The target is the sporulation initiation factor Spo0A C-terminal domain-containing protein from Lachnospiraceae.

Target sequence: MTLEEVLMEVHYLKSYKGYPCLVSCVKRVVEDETRLCEIRKRVYLPVAEEQGIKLQNLEKNLRTVRDVFQMRGGIKMLEKHLGGKHEFFIYPRELIEALADCITNE

Starting antibody Fv, numbered sequentially along each chain: VH: QVQLVESGPEMRKPGESLKISCKTSGYTFTDYWIAWVRQLPGKGLQWMGIINPNDGKTRYHPSVQGHVTMSTDSSLTTAYLQWSSLKASDTGIYYCARNQLRGSSISILGSWGQGTLVTVSS VL: DIQLTQSPDSLAVSLGERATINCKSSQSLLLKSVDLQALAWYQHKSGQPPKLLFFWASRRASGVSDRFSGSGSGTDFTLTIDNLQAEDVALYYCQHFLRSPSNFGQGTKLEIK

Predicted structure:
């Protein structure tokens, strides 16, 4: 399942501020999953710089993406695709990790 | 500290069965897919397939589909490659390798066994 | 199936010089969702298992010298070894991982001139 397909299933539009933020974060985790261990330093800061926004604004955008994703049935959709059970996401990094797993499996 | 230790060299005749093993350690066995890669005489590396130890899902290269079987035993943290009927053309070195990415079927091979020499001749 | 063709099949390079190995795929290796190139490089020395050098075309694996670099996109990829050392004598393989089967290239033999 592509990242675009996942986001379309929850009606998360490309025009939303969080879309490019999320995509860039997922890309960096797909490149190197160990970045999850220091996610603010190794993912969020570089993405904020790339997007031309402050770190606190990036993190706000990611929290909004997490909330919209959960509100629109995203957790159930991921369980169906990946198997297993997913609890609601407390932190945006949990969404980012789940999406990276989703797009790196056949 | 991730380690894959393969079983020793094997000699067989055509038509015989064989099962070789790949004992893993230093990581959670079910978190990573295991690939098998062979090198036939005078040839380069050939990707044979990949198996998910968590659920037993497999992907085979078409050229070996139906000829070999991959399996795992989670209690022994061991992956296996087996033939029910060997051919002389199966002679070669067989490597197991662990996927680089956790929980991913994308075949990036970061950790390797030492290789098992399989010789099949009359 | 995606096929990979390496060039040259073998090359000899003087110590301290640059070695360049090319890999061409029959199809684009772009994973569009994340704009990443599904290409890896391996070193295979006699008597040892293969060693991962690069993945995502340019991501250096742990323990790989900075004299090595990987580059390319789409269908054309390059492994470069600067300041060639004697220990770099090996076979080198590209491999795609866009989808199964994850084929290797035919290999390139690198020797000291």
């Amino acid at each position: 399942m592509t990242l675009e397909e996942v986001l379309m299933e929850v009606h998360y539009l490309k025009s939303y501020k969080g879309y490019p933020c999320l995509v860039s974060c997922v890309k960096r985790v797909v490149e190197d999953e160990t970045r999850l261990c220091e996610i603010r330093k190794r993912v969020y800061l570089p993405v904020a710089e790339e997007q031309g926004i402050k770190l606190q604004n990036l993190e706000k955008n990611l929290r909004t993406v997490r909330d919209v994703f959960q509100m629109r049935g995203g957790i159930k959709m991921l369980e169906k695709h990946l198997g297993g059970k997913h609890e609601f996401f407390i932190y945006p990094r949990e969404l980012i990790e789940a999406l990276a797993d989703c797009i790196t499996n056949e | 500290q991730v380690q894959l230790v393969e079983s020793g060299p094997e000699m067989r005749k055509p038509g015989e069965s064989l099962k070789i093993s790949c004992k893993t350690s230093g990581y959670t066995f079910t978190d990573y897919w295991i690939a098998w890669v062979r090198q036939l005489p005078g040839k380069g590396l050939q990707w044979m397939g990949i198996i998910n130890p968590n659920d037993g899902k497999t992907r085979y290269h078409p050229s070996v589909q139906g000829h070999v079987t991959m399996s795992t035993d989670s209690s022994l943290t061991t992956a296996y490659l087996q033939w029910s009927s060997l051919k002389a053309s199966d002679t070669g070195i067989y490597y197991c390798a662990r996927n680089q990415l956790r929980g991913s079927s994308i075949s990036i091979l970061g950790s390797w066994g030492q290789g098992t020499l399989v010789t099949v001749s009359s | 199936d995606i096929q990979l063709t390496q060039s040259p099949d073998s090359l000899a390079v003087s110590l301290g010089e640059r070695a360049t190995i090319n890999c061409k795929s029959s199809q684009s290796l772009l994973l569009k969702s994340v704009d990443l190139q599904a290409l890896a490089w391996y070193q295979h020395k006699s008597g040892q298992p293969p060693k991962l050098l690069f993945f995502w075309a340019s991501r250096r694996a742990s323990g790989v010298s900075d004299r090595f670099s990987g580059s390319g996109s789409g269908t054309d990829f390059t492994l470069t070894i600067d300041n060639l050392q004697a220990e770099d004598v090996a076979l080198y393989y590209c491999q795609h991982f866009l989808r199964s089967p994850s084929n290797f290239g035919q290999g390139t033999k690198l020797e000291i001139k």

All structures and binding outcomes described here are computed predictions, not measurements.

The first mutant, VL Asp35Ser, is a far poorer predicted binder than the starting design. Asp35, in CDR-L1, forms a salt bridge with Lys27 on a target helix. Serine is shorter and uncharged, so it cannot keep that pairing, which may account for the drop. The mutant cannot be placed reliably on the target, and the starting sequence remains the working design.

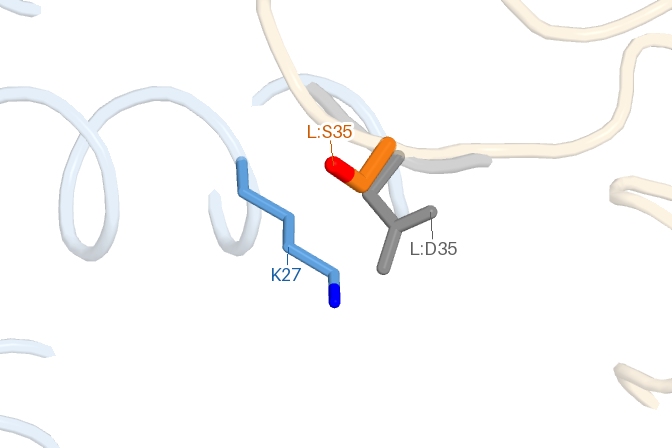
VL Asp35Ser beside target Lys27, with the old side chain in gray, the new one in orange and target residues in blue. Here and below, any dashes link polar atoms that lie close in one sampled model; the text goes by what most predictions agree on, which may be fewer bonds.

For VL Ser100Ala, the predicted effect is strongly negative. Ser100 in CDR-L3 hydrogen bonds to target Glu106 through both its backbone and its side chain. Alanine lacks the hydroxyl, which suggests that a polar group matters next to this acidic loop residue. The model finds no dependable binding mode for the mutant, and the serine stays.

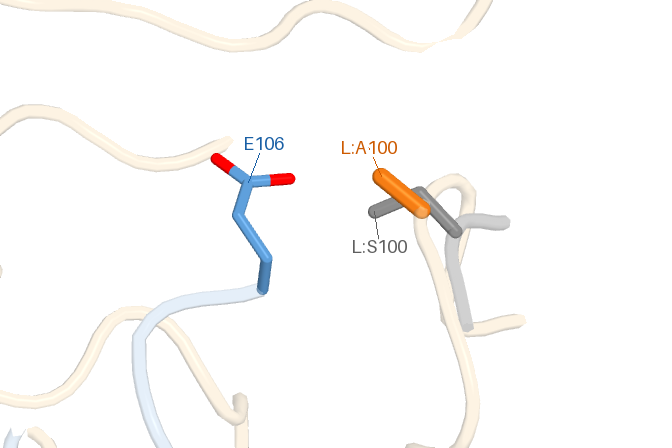
VL Ser100Ala beside target Glu106.

VL Arg59Thr is inferior by the score. This CDR-L2 arginine lies against target Glu31 and forms a salt bridge with Asp32, although it also sits near the like charge of target Arg35. Threonine would relieve that repulsion but has neither the reach nor the charge to engage the acidic pair, and the loss presumably outweighs the relief. The mutant's placement is uncertain, and the mutation is dropped.

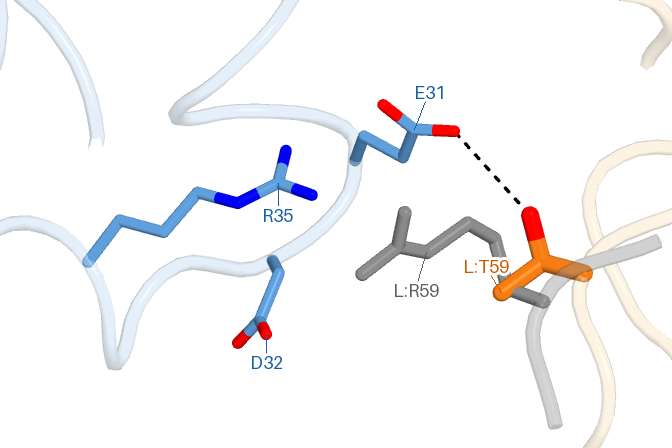
VL Arg59Thr with target Glu31, Asp32 and Arg35.

With VH Leu101Phe, predicted affinity is lower. Leu101 in CDR-H3 only grazes target Val30 and Glu33, so there is little contact to lose. A rigid aromatic ring may fit badly here, and it offers no strong polar partner to the glutamate. No trustworthy complex emerges to confirm this, and the working design is unchanged.

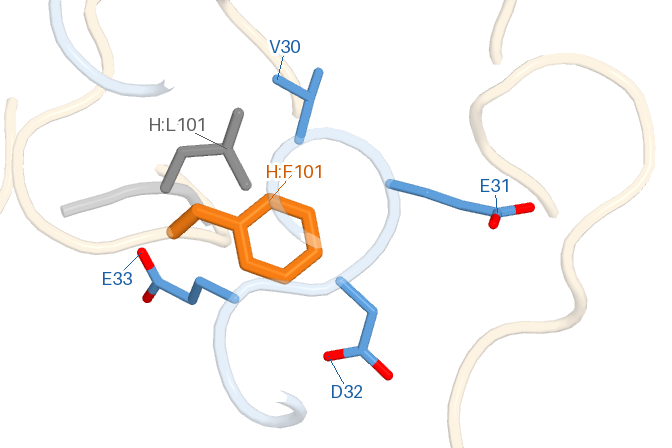
VH Leu101Phe near target Val30, Glu31, Asp32 and Glu33.

VH Ser104Leu is predicted to be very harmful. This CDR-H3 serine rests against target Thr104 and hydrogen bonds to its backbone. Leucine cannot make that bond and needs considerably more room, so lost polarity and crowding are both plausible causes. The mutant has no well-defined position on the target and is discarded.

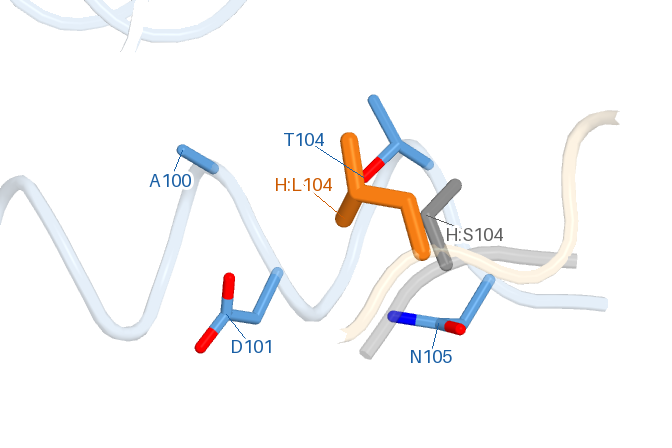
VH Ser104Leu with target Ala100, Asp101, Thr104 and Asn105.

VL Arg59Leu is a much poorer predicted binder than the working design. Leucine could in principle imitate the aliphatic part of the arginine against target Glu31, but like threonine it gives up the salt bridge with Asp32. Together the two mutants suggest that this position needs the positive charge. Neither is docked with confidence, so contacts cannot explain why leucine fares worse, and the arginine is retained.

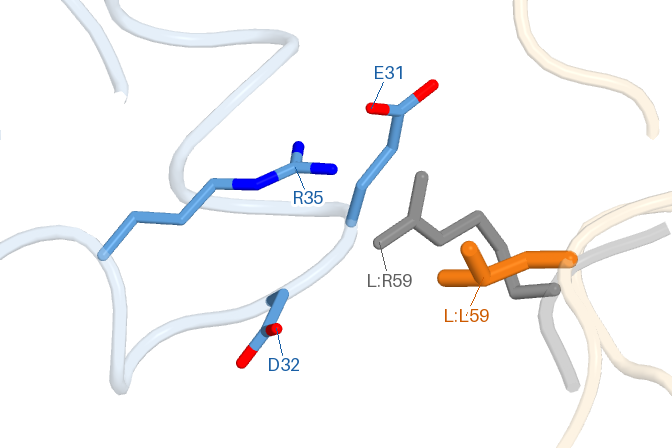
VL Arg59Leu with target Glu31, Asp32 and Arg35.

The double mutant VH Gln100Arg/Ile106Phe is superior by the score and becomes the working design. The contacts of these CDR-H3 positions hardly change: Arg100 skims target Glu33 as the glutamine did, and Phe106 lies against target Thr104 as the isoleucine did. The arginine may add electrostatic attraction to an acidic surface, and the ring may cover the threonine more fully. Neither mutation is tested alone, so the gain belongs to the pair.

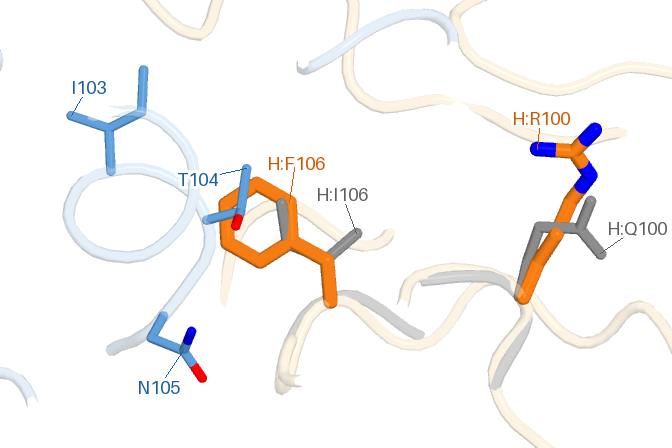
VH Gln100Arg/Ile106Phe with target Ile103, Thr104 and Asn105.

Adding VH Gly103Asn raises predicted affinity, and the mutation is carried forward. Both glycine and asparagine hydrogen bond through their backbone to target Asn105, so the contacts do not explain the improvement. One possibility is that asparagine, which tolerates many of the turn conformations glycine adopts, preserves the shape of CDR-H3 while making it less flexible.

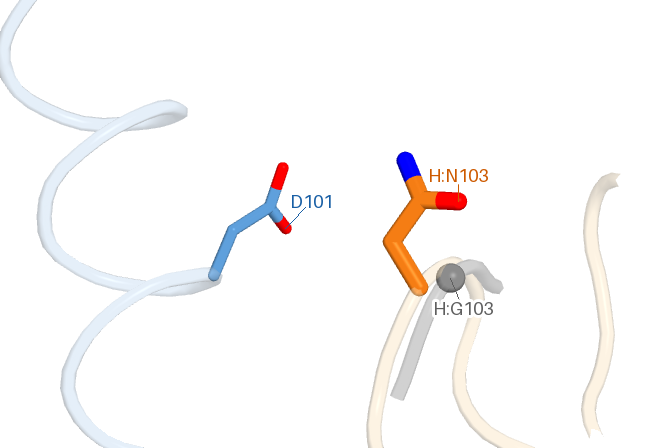
VH Gly103Asn near target Asp101.

The predicted effect of VL Leu31Val is negative, and by a wide margin. Leu31 in CDR-L1 makes only marginal contact with target Ile103, seemingly too little to account for such a loss. The shorter, beta-branched valine might disturb the loop that presents VL Val34 and Leu36 to the target. That remains a guess because the mutant's binding mode is unresolved, and the leucine is kept.

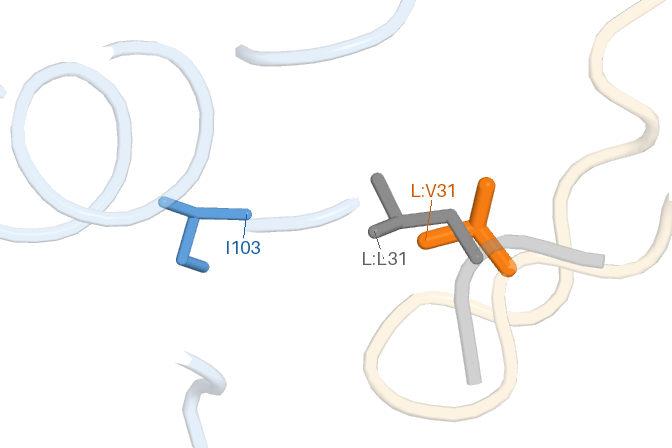
VL Leu31Val beside target Ile103.

VH Leu101Arg is a better predicted binder and becomes the working design. Where leucine only brushed target Val30 and Glu33, arginine hydrogen bonds to the backbone of Val29 and Val30, forms a salt bridge with Glu33 and hydrogen bonds to Thr104. It also lies against both Glu33 and Thr104. Backbone carbonyls near a helix end and a neighboring carboxylate are natural partners for a guanidinium group. Since phenylalanine scores worse here, the gain probably comes from charge and hydrogen bonding rather than size alone.

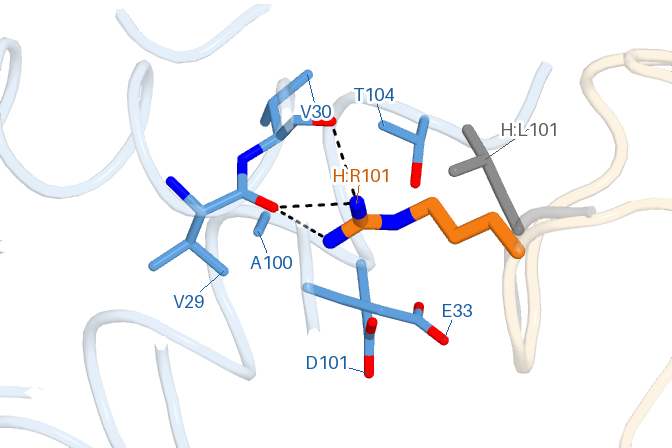
VH Leu101Arg among target Val29, Val30, Glu33, Ala100, Asp101 and Thr104.

VH Arg59Leu/Phe106His is predicted to be harmless but no improvement, so it is not adopted. In CDR-H2, Leu59 still contacts target Glu106 but loses the arginine's salt bridge, while His106 takes the place of phenylalanine against target Thr104. Elsewhere, VL Ser100 loses its side-chain hydrogen bond to Glu106, and VH Lys57 gains one to that residue's backbone. The new bond may offset the losses, though the two mutations cannot be judged separately. The result also cautions against blaming the VL Ser100Ala outcome on a single hydrogen bond.

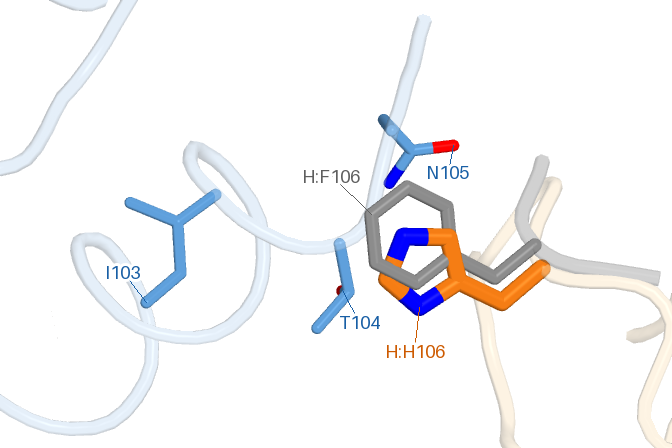
The VH Phe106His mutation with target Ile103, Thr104 and Asn105.

With VH Ser105Ala, predicted affinity is much lower. Ser105 in CDR-H3 hydrogen bonds through its backbone to target Thr104 and Asn105, and through its hydroxyl to the backbone of target Glu106. Alanine keeps only the bond to Thr104. The changes spread further: VH Arg59 loses its contact and salt bridge with Glu106, and VH Asn103 loses its bond to Asn105. A new salt bridge between VH Arg100 and target Glu33 does not make up for this. The hydroxyl appears to hold the target's C-terminal tail where several binder residues can reach it, and the serine stays.

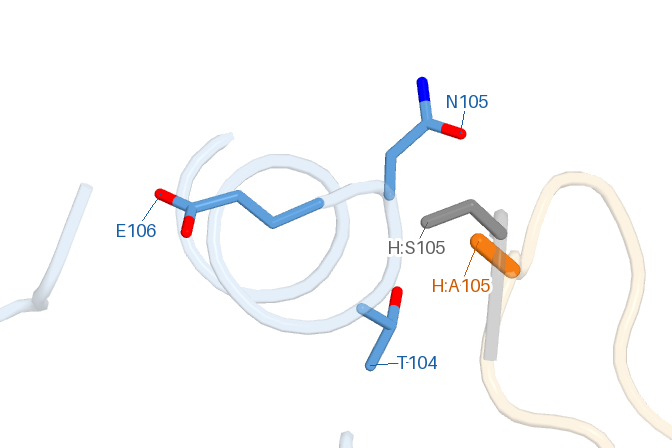
VH Ser105Ala with target Thr104, Asn105 and Glu106.

The mutant VH Ser104Gly/VL Leu36Ile is inferior by the score and is set aside. Gly104 loses the serine's hydrogen bond to the backbone of target Thr104 and makes only faint contact with Thr104 and Asn105. In CDR-L1, Ile36 still lies against target Lys27 and Val30 but no longer reaches Glu31. Either loss could be responsible, although the result fits the earlier suggestion that VH position 104 benefits from a small side chain with a hydroxyl.

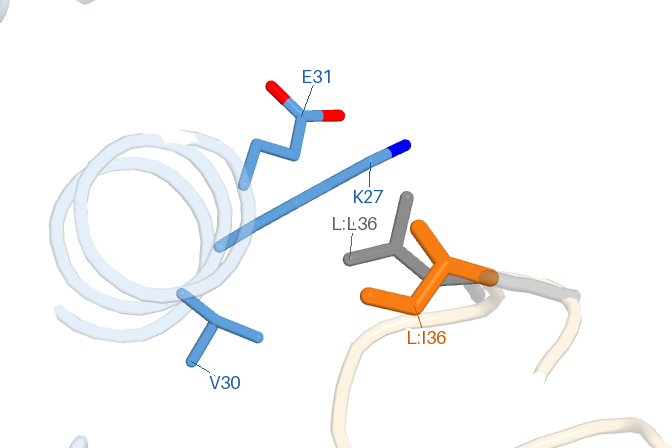
The VL Leu36Ile mutation with target Lys27, Val30 and Glu31.

VH Phe106Tyr/VL Trp56Lys is a far poorer predicted binder and is rejected. Trp56 in CDR-L2 covers target Val30 and Glu31 and hydrogen bonds to the backbone of Val30. Lysine offers a charge near acidic residues but cannot reproduce the broad indole surface, while tyrosine adds a hydroxyl to the ring that meets target Thr104. Losing the tryptophan is the larger chemical change and a plausible cause, but the mutations are not separated and the modelled complex is unreliable.

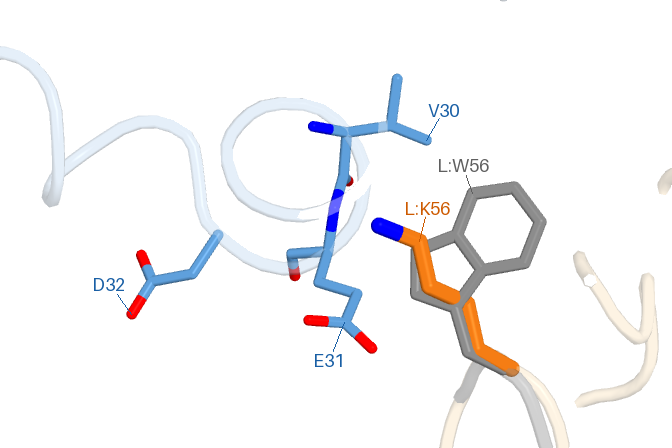
VL Trp56Lys, with the mutant laid onto the working design's pose, beside target Val30, Glu31 and Asp32.

The best design overall carries VH Gln100Arg/Leu101Arg/Gly103Asn/Ile106Phe, all in CDR-H3, with VL unchanged. It is a far better predicted binder than the starting design, and its interface is modelled with confidence.

Final sequence: VH: QVQLVESGPEMRKPGESLKISCKTSGYTFTDYWIAWVRQLPGKGLQWMGIINPNDGKTRYHPSVQGHVTMSTDSSLTTAYLQWSSLKASDTGIYYCARNRRRNSSFSILGSWGQGTLVTVSS VL: DIQLTQSPDSLAVSLGERATINCKSSQSLLLKSVDLQALAWYQHKSGQPPKLLFFWASRRASGVSDRFSGSGSGTDFTLTIDNLQAEDVALYYCQHFLRSPSNFGQGTKLEIK

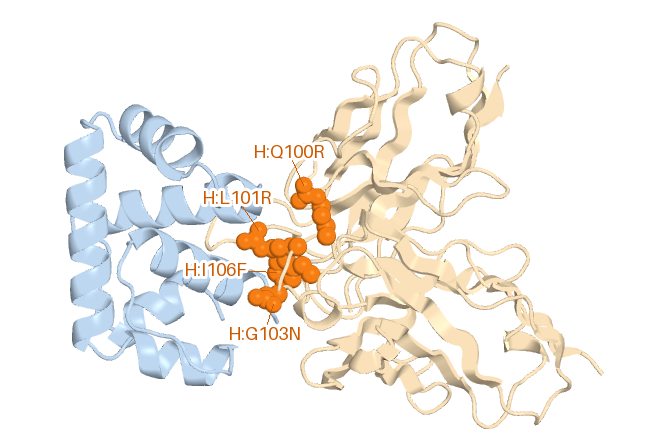
The final complex, with the target in pale blue, the binder in pale orange and the side chains that differ from the start as orange spheres.

The predictions favor a binder that grips two parts of this target: the stretch from Val26 to Glu33, and the C-terminal residues Ile103 to Glu106. On the first, they favor nonpolar cover of target Val26, Lys27, Val30 and Glu31 by VL Val34, Leu36 and Trp56. They also favor long, positive side chains at the acidic edge, with VL Arg59 meeting Asp32 and VH Arg101 linking Glu33 and the nearby backbone to Thr104. VL Leu31 and Asp35 are best kept, even though the leucine makes little contact and the aspartate's salt bridge is absent from the final model.

At the C-terminal end, the predictions favor small hydroxyl-bearing side chains at VH 104, VH 105 and VL 100, and asparagine over glycine at VH 103. VH Arg100 and Phe106 are supported only as a pair, and the salt bridge from VH Arg59 to target Glu106 appears replaceable in at least one combination. The changes to avoid are nonpolar replacements for those serines, uncharged residues at VL 59 and phenylalanine at VH 101. Altering VL Leu36 or Trp56 also looks risky, though that evidence comes only from double mutants.